# Designing a nanobody against DsrE

The nanobody covers a surface of loops and adjoining helical residues on the sulfur reduction protein DsrE from the Asgard group. This surface offers hydrophobic side chains, exposed backbone groups and charges of both signs.

Target sequence: MEMERVLIIFRKGPYGHINSLEGIRIAQGLLVLDVEADAVFIDDGVFNLVKDQNPTGIGHHSVMGALEAMHRYDIPIFACKQSMQKRGLTIEDIDPALEVKVISLEELSDLLLQAEATIAL

Starting nanobody: DVQLQESGGGLVQAGGSLRLSCAASGSISFPNLVGWWRQAPGKEREFVARIRYDGSPVLADSVKGRFTISIDSAENTLALQMNRLKPEDTAVYYCFALQGKGYWGQGTQVTVSS

In silico complex, binder last:
């Protein structure tokens, strides 16, 4: 029986241990295997979505290019509203080109229940 | 690589004031996100205040009107002025900066006695 949809959960901030690049590579690998993925950013993971505002590249957020690629491959990107609020973040802090959907705790629960498998990073 | 160091914590009576400072050991200027978070015993870390990239401040509702965040350009440090402190402000206060990576300081204890 083929797995239809996997939820990739990004819980950790961009701190250099397990980073969003590995999660994105996992998502891309699943697409090669005809397995669809959703990405959700919760807890400190929401810091990965903060847009780069320095056009010179100084302080460029290392994961932003990979997030843009994930969006380009039609992997939906979600962010937990409560996690953002606890961290003083609003949708204005997130790059609008990523088309991130900010979701409630109820919507997050629905994503978890709908997923056939989860990978937490 | 960058290390953040908080200072200015301590014991103060309710109604008192403290000024926290955060200094960076490396090159950090105009981060995408910089501010203060705090963690009380038995609670999750929570947002206190930050400065947006454009320099404008954002404060948590619980500290508006009492706390002020600023950049001290003379010392190139992030400062948090905390006035009219309450026992519920008791926590370890952390500086955080996001520039390429996210960097947390080690924290400074603030204790407000009633």
């Amino acid at each position: 029986m083929e797995m239809e949809r996997v939820l990739i959960i990004f819980r950790k901030g961009p701190y250099g241990h397990i980073n969003s690049l590995e999660g994105i590579r996992i998502a891309q690998g699943l697409l090669v295997l005809d397995v669809e993925a959703d990405a959700v950013f919760i807890d400190d993971g929401v810091f990965n979505l903060v847009k780069d505002q320095n056009p010179t590249g100084i302080g460029h957020h290392s994961v932003m290019g990979a997030l843009e690629a994930m969006h380009r491959y039609d992997i939906p990107i979600f962010a937990c509203k409560q996690s953002m609020q606890k961290r003083g973040l609003t949708i204005e802090d997130i790059d609008p080109a990523l088309e991130v959907k900010v979701i409630s705790l109820e919507e997050l629960s629905d994503l978890l229940l709908q997923a056939e498998a989860t990978i937490a990073l | 690589d960058v290390q953040l160091q908080e200072s200015g914590g301590g014991l103060v009576q309710a109604g008192g004031s403290l000024r926290l400072s955060c200094a960076a050991s490396g090159s950090i200027s105009f981060p995408n996100l910089v501010g203060w978070w705090r963690q009380a015993p038995g609670k999750e870390r929570e947002f206190v205040a930050r400065i947006r990239y454009d320099g404008s401040p954002v404060l948590a509702d619980s500290v508006k009107g009492r706390f002020t965040i600023s950049i001290d350009s003379a010392e190139n440090t992030l400062a948090l002025q905390m006035n009219r402190l309450k026992p519920e402000d008791t926590a370890v206060y952390y500086c955080f900066a996001l520039q390429g990576k996210g960097y947390w300081g080690q924290g400074t204890q603030v204790t407000v006695s009633s």

Numbering is sequential along each chain, not an antibody scheme. Initially, binder L33, W37, F96, L98 and W104 cover target Y15, F47, V50 and L89, while binder E44 and R50 pair with target K86 and D93, respectively.

Each verdict on binding is computed from predicted structures, so neither structures nor outcomes are measured. Every variant modifies the running best, initially the starting nanobody.

## 1. R52F

Problem: What does R52F in CDR2 do?

Solution: Predicted affinity decreases. Arginine grazes target E92 and D93, whereas phenylalanine rests against D93. These acidic residues probably favor a positive neighbor over a nonpolar ring.

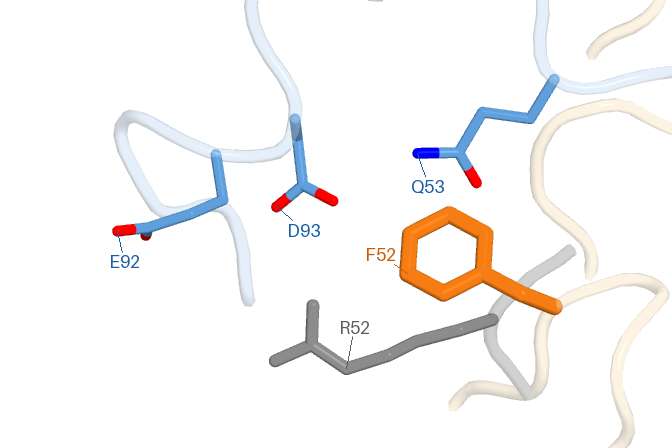
R52F near target Q53, E92 and D93, with the old side chain gray, the new orange and target residues blue. Here and below, any dashes link polar atoms that lie close in one sampled model; some don't hold up in repeat predictions, and the text doesn't count them.

## 2. R50H

Problem: How does R50H in CDR2 fare?

Solution: It underperforms in silico. Histidine keeps the hydrogen bond to the target G88 backbone but loses the salt bridge to D93. The nanobody shifts, and although binder R52 picks up D93, framework contacts with target K86 and R87 are lost. Arginine's reach and charge seem to matter.

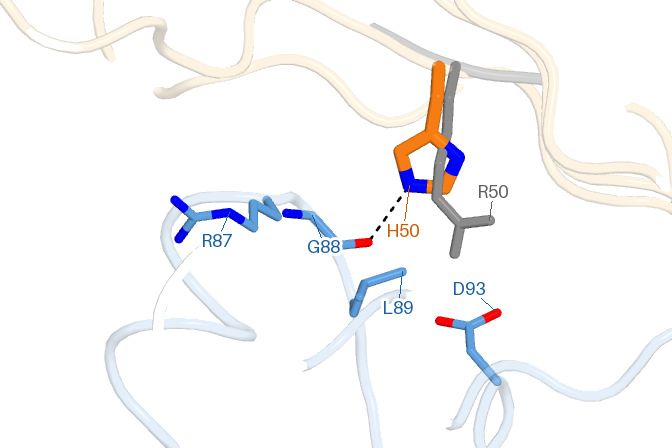
R50H near target R87, G88, L89 and D93.

## 3. S29T, Y53K, G102H

Problem: What follows from S29T, Y53K and G102H, one in each CDR?

Solution: Predicted affinity is lower. Binder position 29 has no stable contact either way. Position 53 trades packing against target Q53 for a brush with D52, and position 102 trades its backbone hydrogen bond with target P14 for packing against Y15. Other contacts rearrange, and no substitution can be singled out.

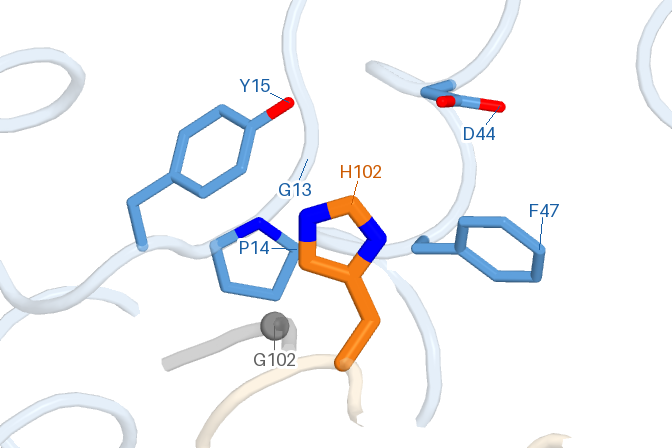
G102H near target P14, Y15 and D44.

## 4. L33I, Y53W, L98F

Problem: How do L33I (CDR1), Y53W (CDR2) and L98F (CDR3) fare together?

Solution: They are expected to reduce affinity greatly. The original residues contact target F47 and L89, Q53, and V50, respectively. Reshaped or larger side chains may fit poorly, but the variant cannot be placed reliably enough to tell.

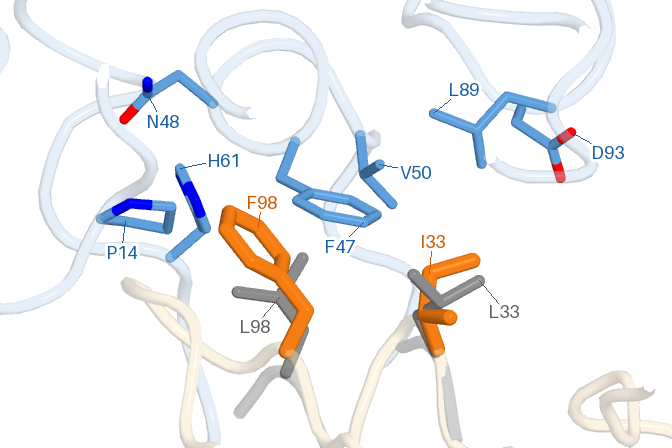
L98F and L33I, overlaid on the earlier design's pose, near target F47, V50 and L89.

## 5. R50A

Problem: What happens when R50A shortens this CDR2 side chain?

Solution: Predicted affinity decreases sharply, and no dependable binding geometry emerges. Alanine cannot reproduce arginine's bonds to target G88 and D93, suggesting that these anchor the nanobody.

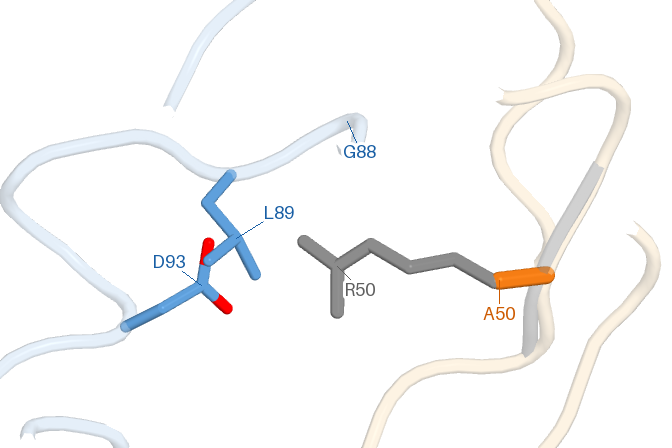
R50A, overlaid on the earlier design's pose, near target G88, L89 and D93.

## 6. L98I

Problem: What does L98I in CDR3 do?

Solution: Predicted affinity is about unchanged, and leucine stays. Isoleucine keeps contact with target V50 and adds target F47, while binder W37 loses target R87. A similarly sized aliphatic residue appears tolerated.

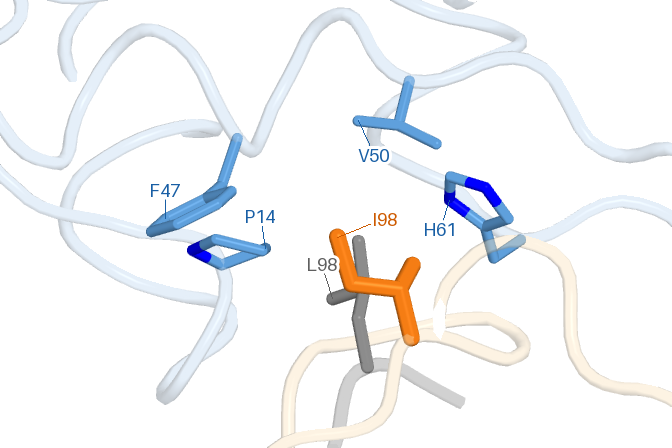
L98I near target P14, F47 and V50.

## 7. L33G, Q99R, G100N

Problem: What results from L33G in CDR1 with Q99R and G100N in CDR3?

Solution: The variant underperforms badly in silico, and its placement is uncertain. Previously, binder L33 lies against target F47 and L89, while binder Q99 grazes target G59 and G100 hydrogen-bonds to its backbone. Lost packing or reduced CDR3 flexibility could be responsible.

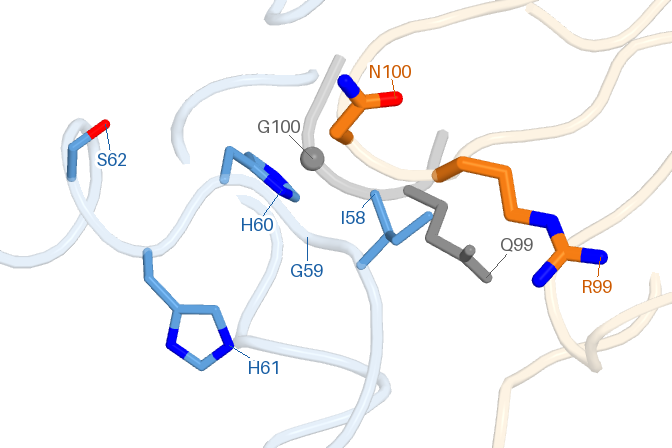
G100N and Q99R near target G59, H60 and H61.

## 8. R50P

Problem: How does R50P in CDR2 compare with the running best?

Solution: Predicted affinity is far lower, with no trustworthy model of the complex. Like alanine, proline lacks a side chain able to bond with target G88 or D93, and it may also distort the binder backbone.

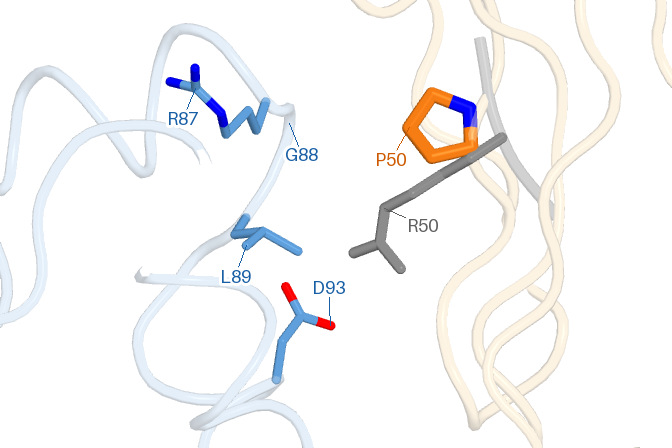
R50P near target R87, G88 and D93.

## 9. Y53H, L98V, G102F

Problem: What do Y53H in CDR2 and L98V and G102F in CDR3 do?

Solution: Predicted affinity decreases steeply. The original residues meet target Q53, V50 and P14, respectively, but the new contacts cannot be assigned. Valine's shorter reach and phenylalanine's bulk are possible causes.

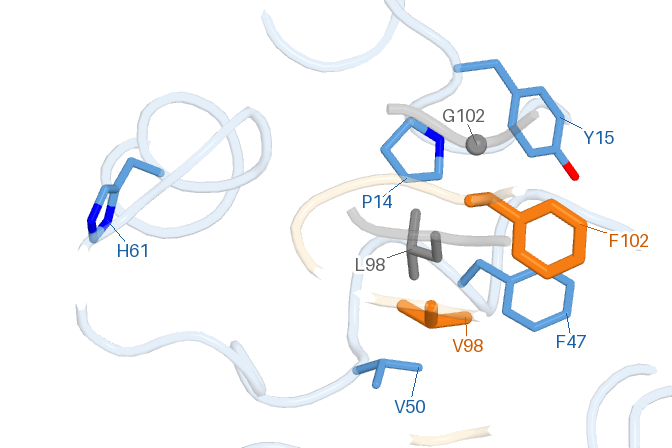
G102F and L98V near target P14, Y15 and V50.

## 10. N32Y, Y53F, L98Y

Problem: How do the aromatic CDR substitutions N32Y, Y53F and L98Y fare?

Solution: They are expected to reduce affinity substantially, and the orientation becomes unclear. Binder N32 originally hydrogen-bonds to the target Q53 backbone, with binder Y53 against that same residue and L98 against target V50. The new tyrosines may crowd this loop.

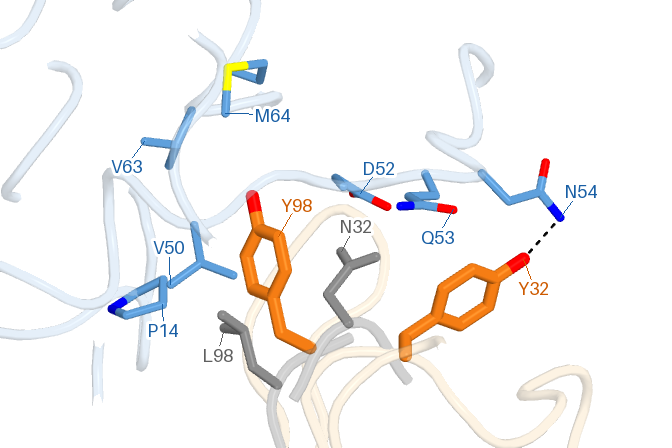
N32Y and L98Y near target V50, D52 and Q53.

## 11. L33G, F96D, L98V

Problem: What follows from L33G in CDR1 with F96D and L98V in CDR3?

Solution: Predicted affinity is much lower, without a convincing placement. The original side chains cover target Y15, F47, V50 and L89. Shrinking them and adding a charge plausibly suits this hydrophobic patch poorly.

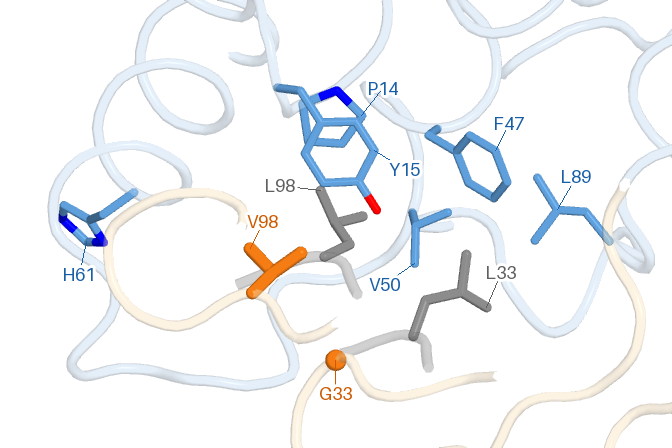
L98V and L33G near target F47, V50 and L89.

## 12. F96W, L98Y, G102L

Problem: What happens when F96W, L98Y and G102L enlarge CDR3 residues?

Solution: The variant underperforms heavily in silico. Extra bulk may disrupt the original packing against target Y15, F47 and V50 or the backbone bond with P14, though the new geometry is unresolved.

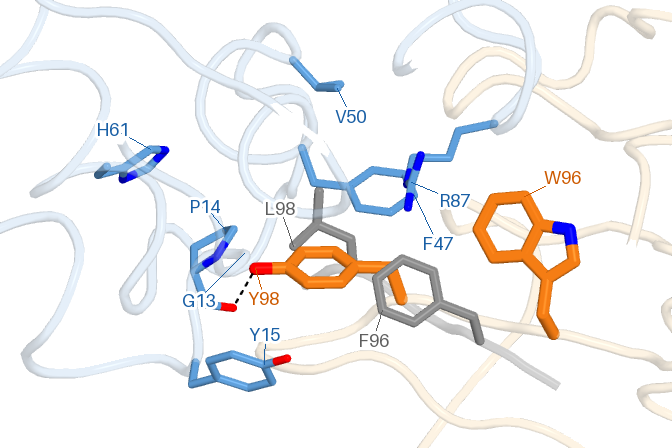
L98Y and F96W near target Y15, F47 and V50.

## 13. P57I, Q99N, K101G

Problem: What results from P57I in CDR2 with Q99N and K101G in CDR3?

Solution: Predicted affinity increases, and this variant replaces the starting nanobody as the running best. Binder position 57 still has no stable contact. Position 99 goes from grazing target G59 to packing against N54, while position 101 keeps its faint contact with target P14 and now skims Q53.

The nanobody shifts, moving the hydrogen bonding of binder N32 from the target Q53 backbone to those of K51 and D52. Binder L33 leaves target F47, binder E44 loses its salt bridge, and binder R52 approaches the like-charged target K51. The new seating may outweigh these costs, but no single substitution earns the credit.

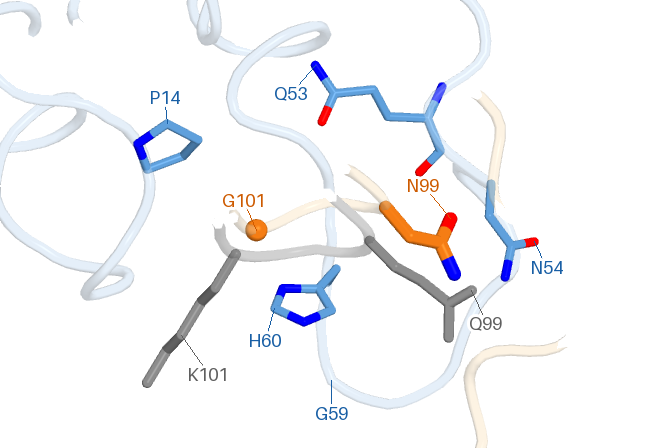
Q99N and K101G near target P14, Q53, N54 and G59.

## 14. G102E

Problem: What does G102E in CDR3 do?

Solution: It outperforms the running best in silico and is carried forward. Glycine's backbone bond with target P14 gives way to packing against target G13, P14 and F47 and a hydrogen bond to the Y15 backbone. These contacts apparently outweigh any repulsion from nearby target D44.

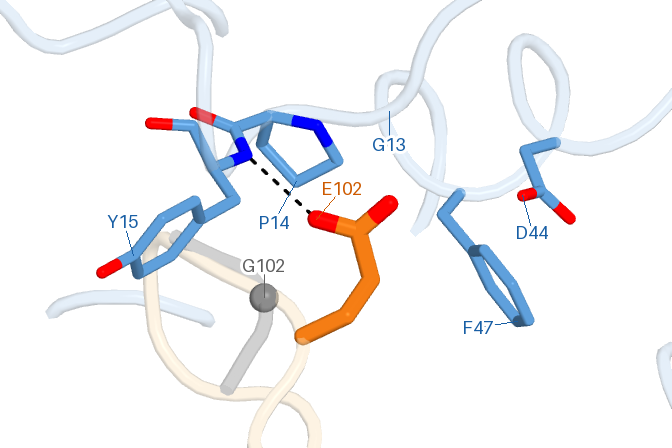
G102E near target G13, P14, Y15, D44 and F47.

## 15. L33M

Problem: How does L33M in CDR1 fare?

Solution: Predicted affinity holds roughly steady, so leucine stays. In the shifted arrangement, leucine only skims target V50, L89 and D93, while methionine settles against L89. Binder E102 exchanges target F47 for Y15, with little apparent net effect.

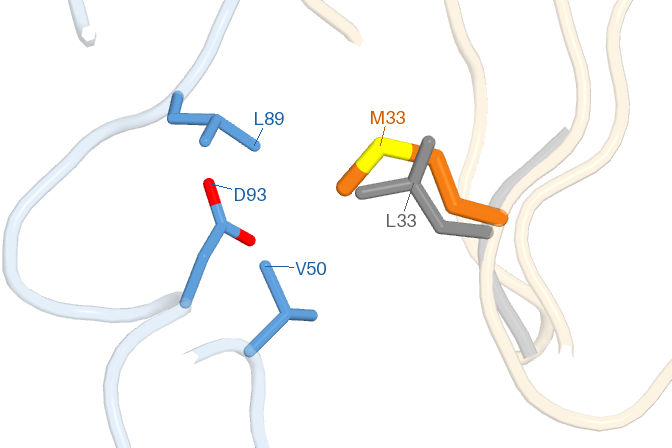
L33M near target V50, L89 and D93.

## 16. N32S

Problem: What follows from N32S in CDR1?

Solution: Predicted affinity is similar, and asparagine stays. Serine loses the hydrogen bond to the target K51 backbone and most contact with D52, suggesting that these contribute little here.

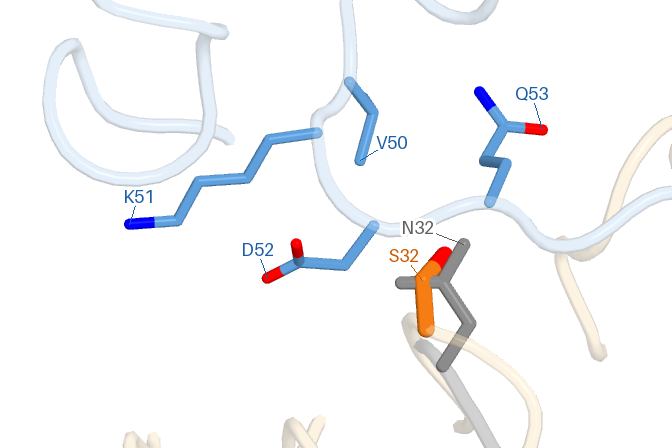
N32S near target K51, D52 and Q53.

## 17. N32S, L33M, V58L

Problem: What happens when N32S and L33M join V58L in CDR2?

Solution: Predicted affinity is lower, and the running best stands. Binder S32 loses the bond to target K51 but lies against D52 and Q53. Binder M33 meets target L89, and L58 contacts target G88 as valine does. The contacts do not clearly explain the decline. Since each CDR1 substitution is neutral alone, either V58L or the combination may be responsible.

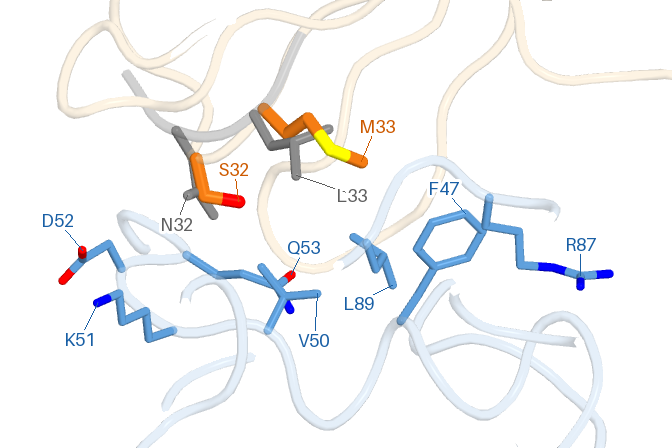
N32S and L33M near target K51, D52, Q53 and L89.

## What the target wants

The overall best carries P57I, Q99N, K101G and G102E. Its predicted affinity exceeds that of the starting nanobody, and its interface is modelled with moderate confidence.

Final nanobody: DVQLQESGGGLVQAGGSLRLSCAASGSISFPNLVGWWRQAPGKEREFVARIRYDGSIVLADSVKGRFTISIDSAENTLALQMNRLKPEDTAVYYCFALNGGEYWGQGTQVTVSS

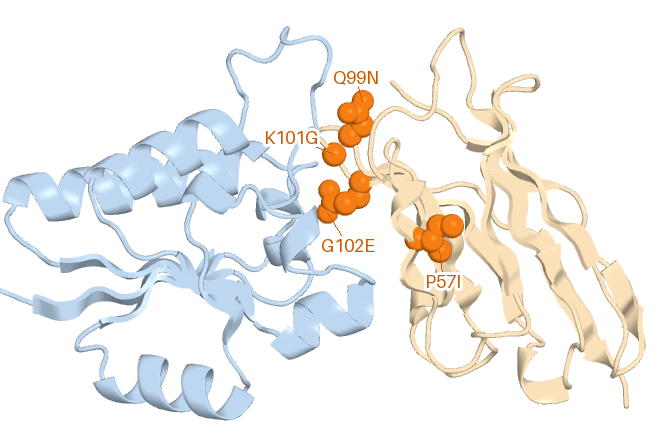
The final complex, with the target pale blue, the binder pale orange and substituted side chains as orange spheres.

The predictions favor arginine at binder position 50, reaching target G88 and D93, and at 52, which ultimately pairs with target D52 and D93. Framework W37 and binder F47 supply aromatic packing around target R87. Over target P14, Y15, F47 and V50, the favored arrangement uses binder F96, Y103 and a medium-sized aliphatic residue at 98. Glutamate is preferred to glycine at 102, at least alongside I57, N99 and G101, which are supported only as a group.

Binder positions 32 and 33 tolerate the conservative substitutions tried singly. The predictions argue against replacing either arginine, and against enlarging or shrinking several packing residues at once.